Engineer: The target is DNA-binding protein HU-beta from Pseudoalteromonas: MNKSQLVEHIAKNNDMSKTTAKRVVDSLVTTITQSLSEGDLVQLPGFGSFSLSYHPEKQGRNPQTGEEITIAGQNKVAFKAGSKLKSAMNE

The starting minibinder is: SVMTPAERAELRRLAAEIERDLLAGTDDPRERREIRRDVAIGLARALEVPEAAQTRFLLLAARAIYAGNKPAARKLDRFLRLFERILERKRRQQ

This is the structural model for those sequences.
Amino acid sequence: MNKSQLVEHIAKNNDMSKTTAKRVVDSLVTTITQSLSEGDLVQLPGFGSFSLSYHPEKQGRNPQTGEEITIAGQNKVAFKAGSKLKSAMNE
Amino acid sequence: SVMTPAERAELRRLAAEIERDLLAGTDDPRERREIRRDVAIGLARALEVPEAAQTRFLLLAARAIYAGNKPAARKLDRFLRLFERILERKRRQQ
């Protein structure tokens, strides 16, 4: 299912215009992205939560040269499914 | 002004109905406080006609969709479409 199909599904299931449904989807994606970029969690009760985890800088070796290299620290996005969502998948 | 008295009254009426329908969908005291706050702030900003006001009502629509709250979702659609028409009128006058 792509974004356009998701928008159409939401509009039909909620008696909502496609224009409004698209704006809802866009606003969710943007708000989640912005909140995470500011270091905030996004918790959706009954569904799950979005978060950043920081993976610190570490040392490694170039396997072709043997030279020690620094692997930069980076933020990684994670989703943790809530219990209600997990239960729904097993019913 | 960009917003007519009839449009202002309709936005107020829809916001009150949206709040009632969203509150009917939850018994959680924390969620009920959040709904009241978000509707009140969102309406106050919408009546000033700033583009940022739509984000609160779009997020309230997401809440209604996720909860399967069709009465709230329908009224949020009507609210958001009316508000967009008002914003389009403002853009044309500039």

Analyst: Every structure and binding outcome here is a computed prediction, not a measurement.

Engineer: The first mutant combines L58I, D77N and E84M. Binder L58 rests against target R23, V24 and S27, D77 hydrogen-bonds to S17 and T20, and E84 forms a salt bridge with R23. Does predicted binding improve or worsen?

Analyst: It worsens greatly, leaving no reliable pose. Removing both acidic groups may undo polar anchors, but no swap is isolated. The starting design remains our template, the running best.

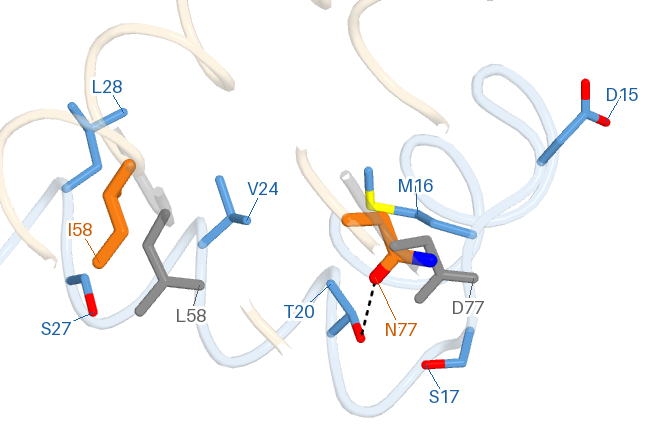
D77N and L58I near target S17, T20, V24 and S27, with old side chains gray, new ones orange and target residues blue. The close-ups each come from a single predicted structure, whose polar contacts are dashed; the description keeps to bonds found in a majority of the models.

Engineer: Binder I65 nestles among target I10, N14, M16 and V24, while R81 grazes S17 and T20. Do I65V and R81K sacrifice predicted strength?

Analyst: Yes, predicted strength drops. K81 still grazes the same residues, but V65 reaches only I10 and N14. Valine may underfill this largely hydrophobic pocket, though R81K could contribute.

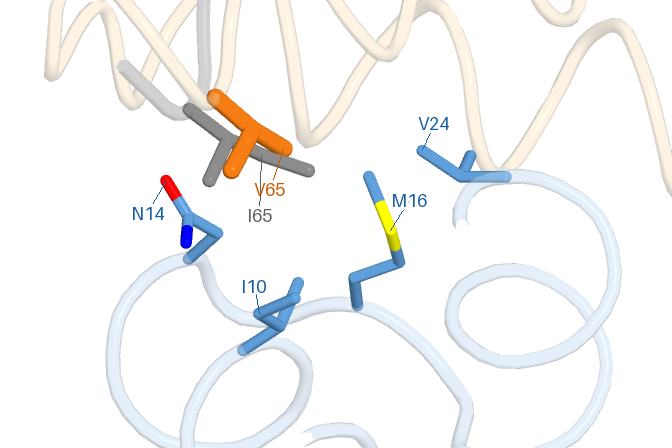
I65V with target I10, N14, M16 and V24.

Engineer: With I65Y alone in that pocket, is the mutant predicted to bind worse than the template?

Analyst: Yes, far worse in the model, with no dependable placement. The aromatic ring is probably too bulky.

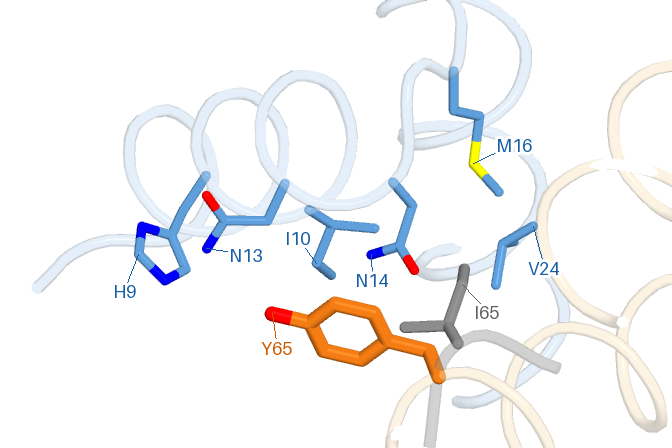
I65Y with target I10, N14, M16 and V24.

Engineer: Does I65Q, at the same spot, weaken or strengthen the modelled grip?

Analyst: It weakens it sharply, and the pose becomes uncertain. Burying a polar amide against the target's I10, M16 and V24 is likely costly.

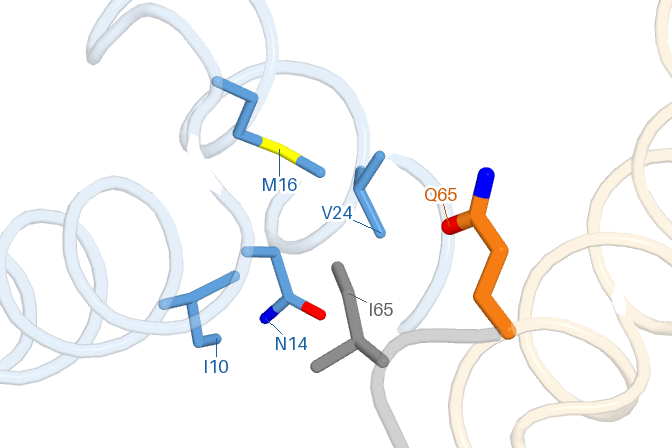
I65Q with target I10, N14, M16 and V24.

Engineer: Binder Q54 skims target R23, L58 meets R23, V24 and S27, and R81 skims S17 and T20. Before I order Q54E, L58I and R81K together, are they expected to hurt?

Analyst: Yes, predicted binding suffers. E54 gains a salt bridge with R23, but I58 keeps only V24, and binder L80 leaves target T20. The lost packing may outweigh the new charge pair.

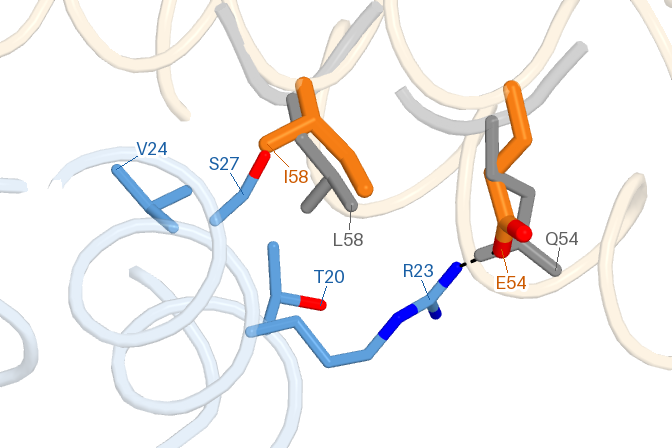
L58I and Q54E with target T20, R23, V24 and S27.

Engineer: Binder T55 brushes target S27 and T31, I65 fills its pocket, and R74 pairs with target D15. Do T55Y, I65W and R74H improve or worsen predicted binding?

Analyst: They worsen it drastically, and no credible complex emerges. Crowding by large rings and loss of the salt bridge are both plausible causes.

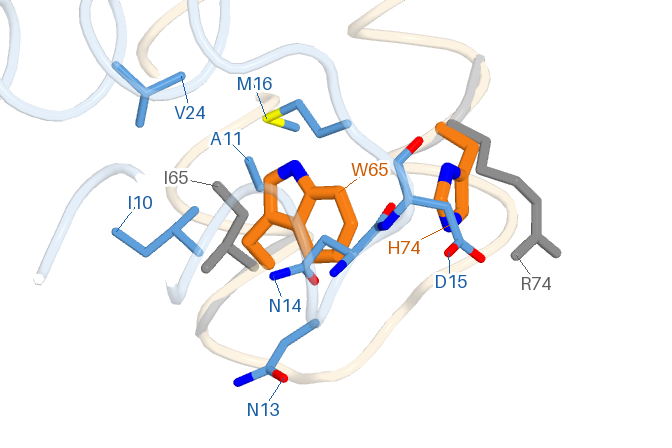
I65W and R74H laid onto the template's pose, near target I10, D15 and M16.

Engineer: R74E and E84R reverse the binder charges facing target D15 and R23. Is predicted strength sacrificed?

Analyst: Yes, it falls, and the docking is uncertain. Both salt bridges would become like-charge pairs, which probably repel.

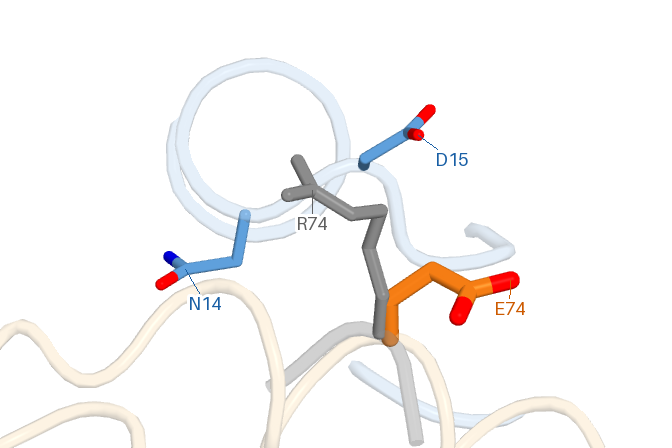
R74E with target N14 and D15.

Engineer: Binder R81 only grazes target S17 and T20. Is R81E predicted to make a worse binder?

Analyst: Yes, the model ranks it lower. E81 has no lasting contact, and neighbouring L80 loses T20. Arginine may help steady this stretch of helix 4.

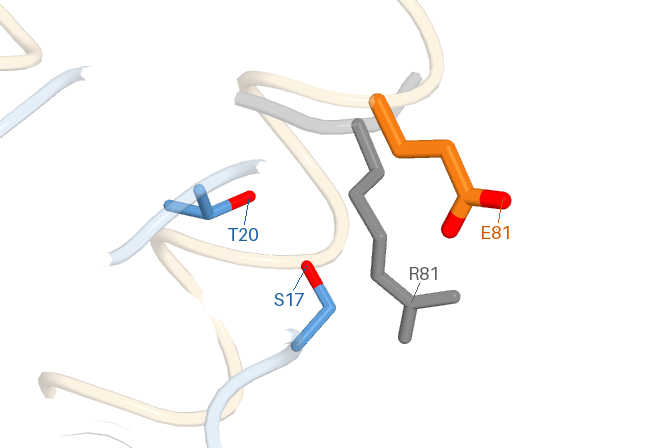
R81E with target S17 and T20.

Engineer: Binder L58 lies against target R23, V24 and S27. Does L58E weaken or strengthen the modelled grip?

Analyst: It strengthens it, and this becomes the template. E58 stays against R23 and hydrogen-bonds to S27, although binder A62 loses target L28 and I65 loses V24. A carboxylate seems well suited to lie beside a hydroxyl and a positive charge.

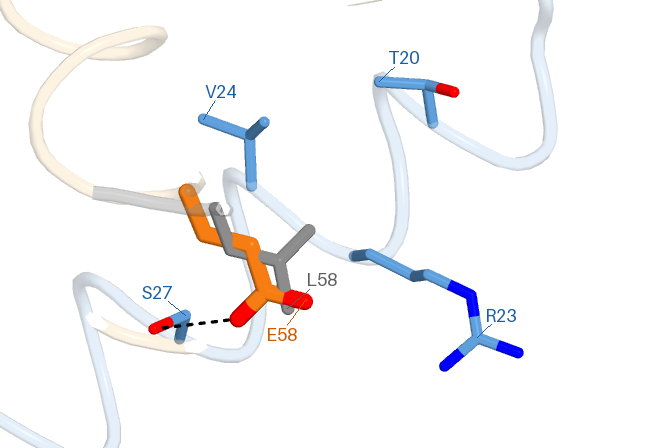
L58E with target T20, R23, V24 and S27.

Engineer: Binder A73 sits against target N14. Before I order A73V, is it expected to hurt?

Analyst: Yes, predicted binding suffers. V73 still meets N14, but binder R74 loses its packing against target D15. The extra bulk may nudge the helix away.

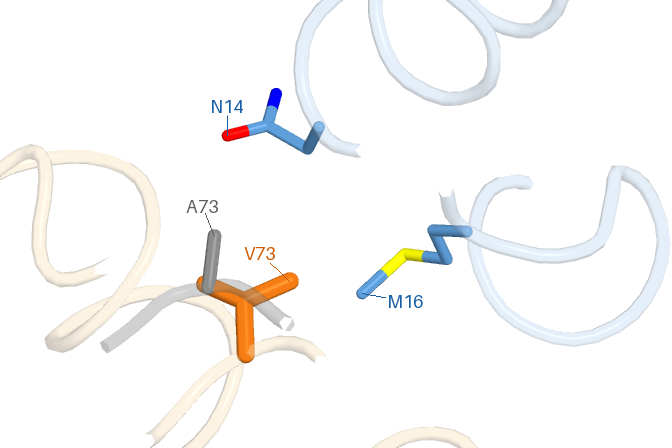
A73V with target N14 and M16.

Engineer: Binder I65 now touches target I10, N14 and M16. Does I65W alone improve or worsen predicted binding?

Analyst: It worsens it severely, with no trustworthy pose. Like tyrosine, tryptophan is probably too large here.

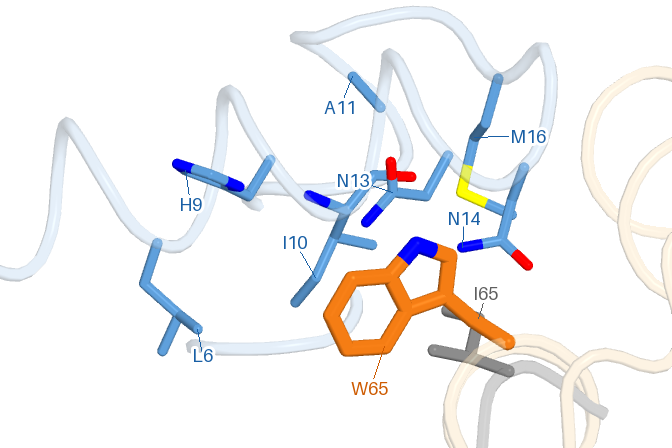
I65W laid onto the template's pose, near target I10, N14 and M16.

Engineer: I65M changes that same pocket residue, and K70L replaces a lysine hydrogen-bonded to the target's N13 backbone. Do they sacrifice predicted strength?

Analyst: Yes, it declines. M65 keeps the pocket contacts and adds V24, while L70 leans on N14 without the hydrogen bond. Binder A73 loses N14, and Y66 shifts its backbone bond from target G46 to P45 and leaves F47. The missing lysine bond may matter, but neither swap is isolated.

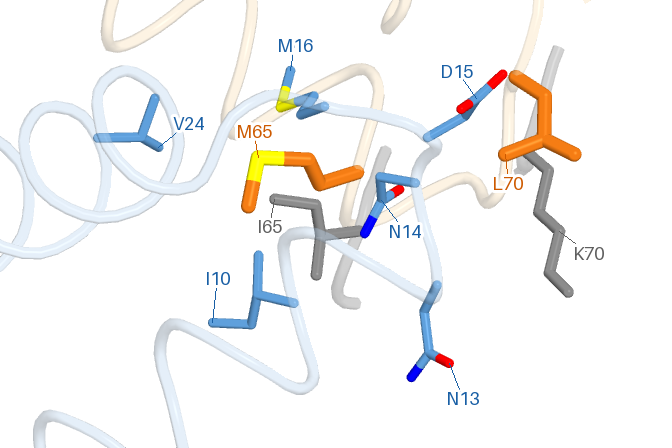
I65M and K70L with target I10, N13, N14, M16 and V24.

Engineer: Binder Y66 lies against target G46 and F47, bonding to the G46 backbone, and E84 pairs with R23. Is the mutant with Y66L and E84Q predicted to bind worse?

Analyst: No, it is predicted to bind better and becomes the template. L66 contacts target L44, and Q84 stays against R23 without the salt bridge. Binder L59 gains target T31, and A62 regains L28. A smaller residue at 66 may let helix 3 settle closer, though either swap could be responsible.

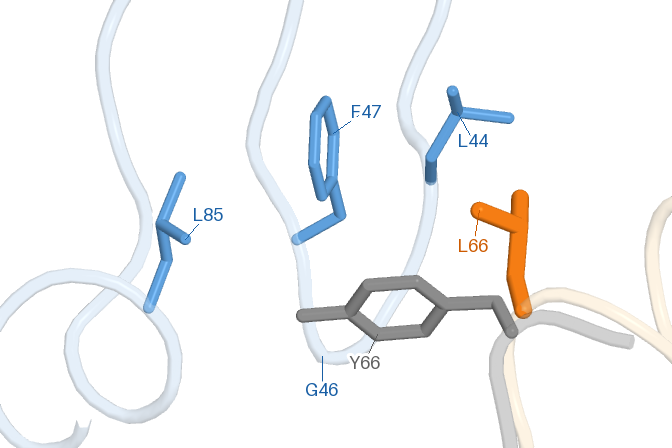
Y66L with target L44, G46 and F47.

Engineer: Binder Q54 skims target R23, L66 touches L44, and D77 bonds to S17 and T20. Do Q54D, L66M and D77N weaken or strengthen the modelled grip?

Analyst: They weaken it. D54 makes no stable contact, and M66 keeps L44. N77 retains bonds to the S17 backbone and T20 but loses the S17 side chain. Aspartate may serve these donors better, though the other swaps cloud this.

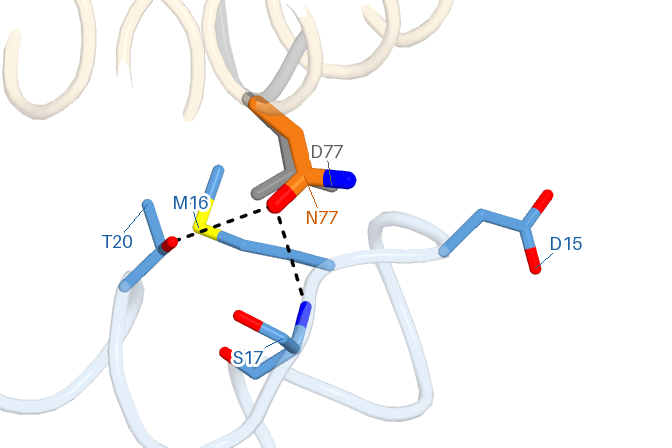
D77N with target M16, S17 and T20.

Engineer: Binder E58 bonds to target S27, D77 to S17 and T20, and Q84 touches R23. Before I order E58M, D77I and Q84E, are they expected to hurt?

Analyst: Yes, predicted binding suffers badly, with no convincing pose. Methionine and isoleucine cannot replace the carboxylates' hydrogen bonds, which is the likeliest explanation.

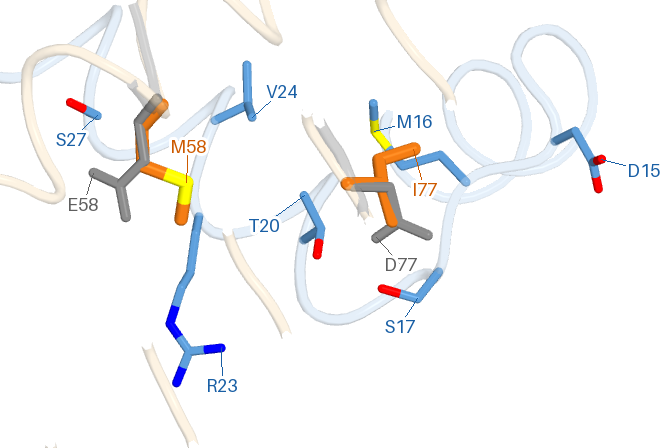
D77I and E58M laid onto the template's pose, near target S17, T20, R23 and S27.

Engineer: Binder R36, in helix 2, and P50, in a loop, make no lasting target contact. Do R36E and P50D improve or worsen predicted binding?

Analyst: Neither; they look neutral, so the template stays. Both remain off the interface, which may explain it, though binder E58 picks up target V24.

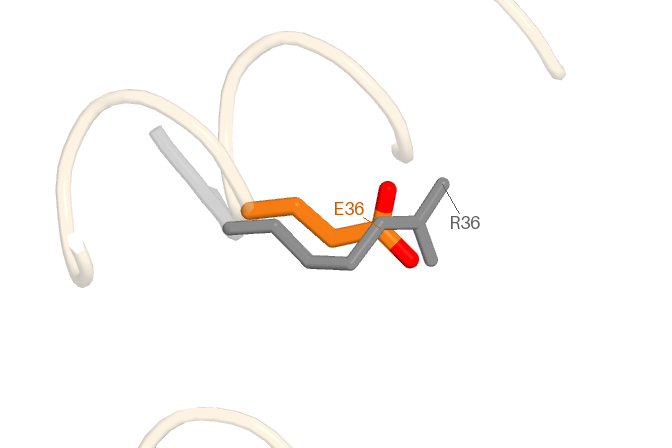
R36E, with no target residue close enough to draw.

Engineer: Binder R36 and A40 lie off the interface, and L66 touches target L44. Do R36E, A40R and L66I sacrifice predicted strength?

Analyst: No, predicted strength improves, and all three enter the template. I66 still meets L44, while E36 and R40 stay clear of the target. Isoleucine may fit better, or E36 and R40 may stabilize their helix by pairing, but the contacts don't explain the gain.

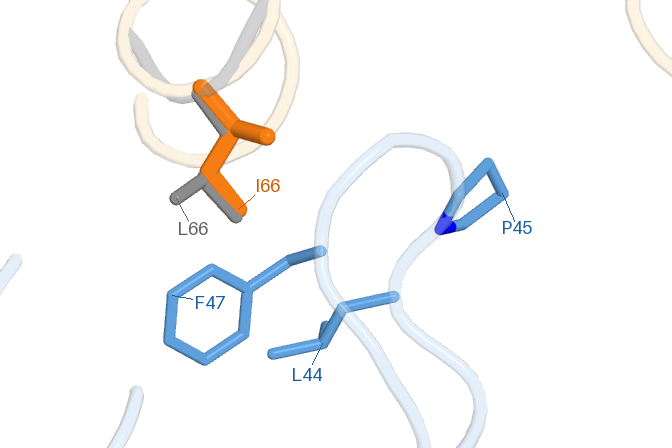
L66I with target L44, P45 and F47.

Engineer: Binder L59 rests against target L28 and T31, I65 against I10 and M16, and A73 against N14. Do L59Q, I65W and A73Y make a worse predicted binder?

Analyst: Yes, far worse in the model, which finds no reliable pose. I65W was already very damaging alone, so this says little about the others.

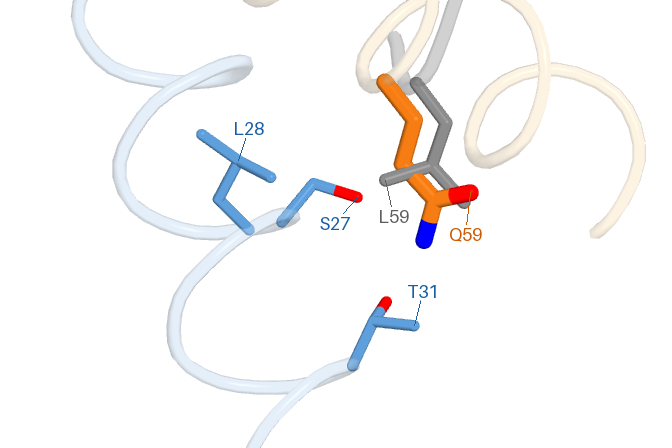
L59Q laid onto the template's pose, near target S27, L28 and T31.

Engineer: Which design is best overall?

Analyst: The one carrying R36E, A40R, L58E, Y66I and E84Q. It has a confidently modelled interface and is predicted to bind far better than the start: SVMTPAERAELRRLAAEIERDLLAGTDDPRERREIERDVRIGLARALEVPEAAQTRFELLAARAIIAGNKPAARKLDRFLRLFQRILERKRRQQ

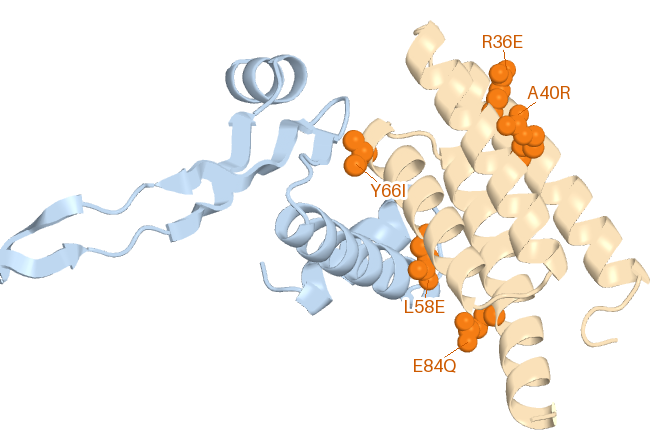
The final complex, with the target pale blue, the binder pale orange and side chains that differ from the start as orange spheres.

Engineer: What does this target want from a binder?

Analyst: The predictions favor a compact, aliphatic face on binder helix 3: I65 against target I10 and M16, I66 against L44, and L59 and A62 against L28. At its edge, they favor glutamate at 58, hydrogen-bonded to target S27.

On helix 4, the favored design makes mostly polar contacts: K70 to the target's N13 backbone, R74 to D15, D77 to S17 and T20, and Q84 to R23, where a salt bridge appears unnecessary. Small A73 fits against target N14, and L80 covers T20.

The predictions argue against aromatic rings or a polar amide at binder position 65, extra bulk at 73 and glutamate at 81. Less certainly, since those swaps came in groups, they also argue against replacing D77 or putting like charges opposite the target's D15 and R23.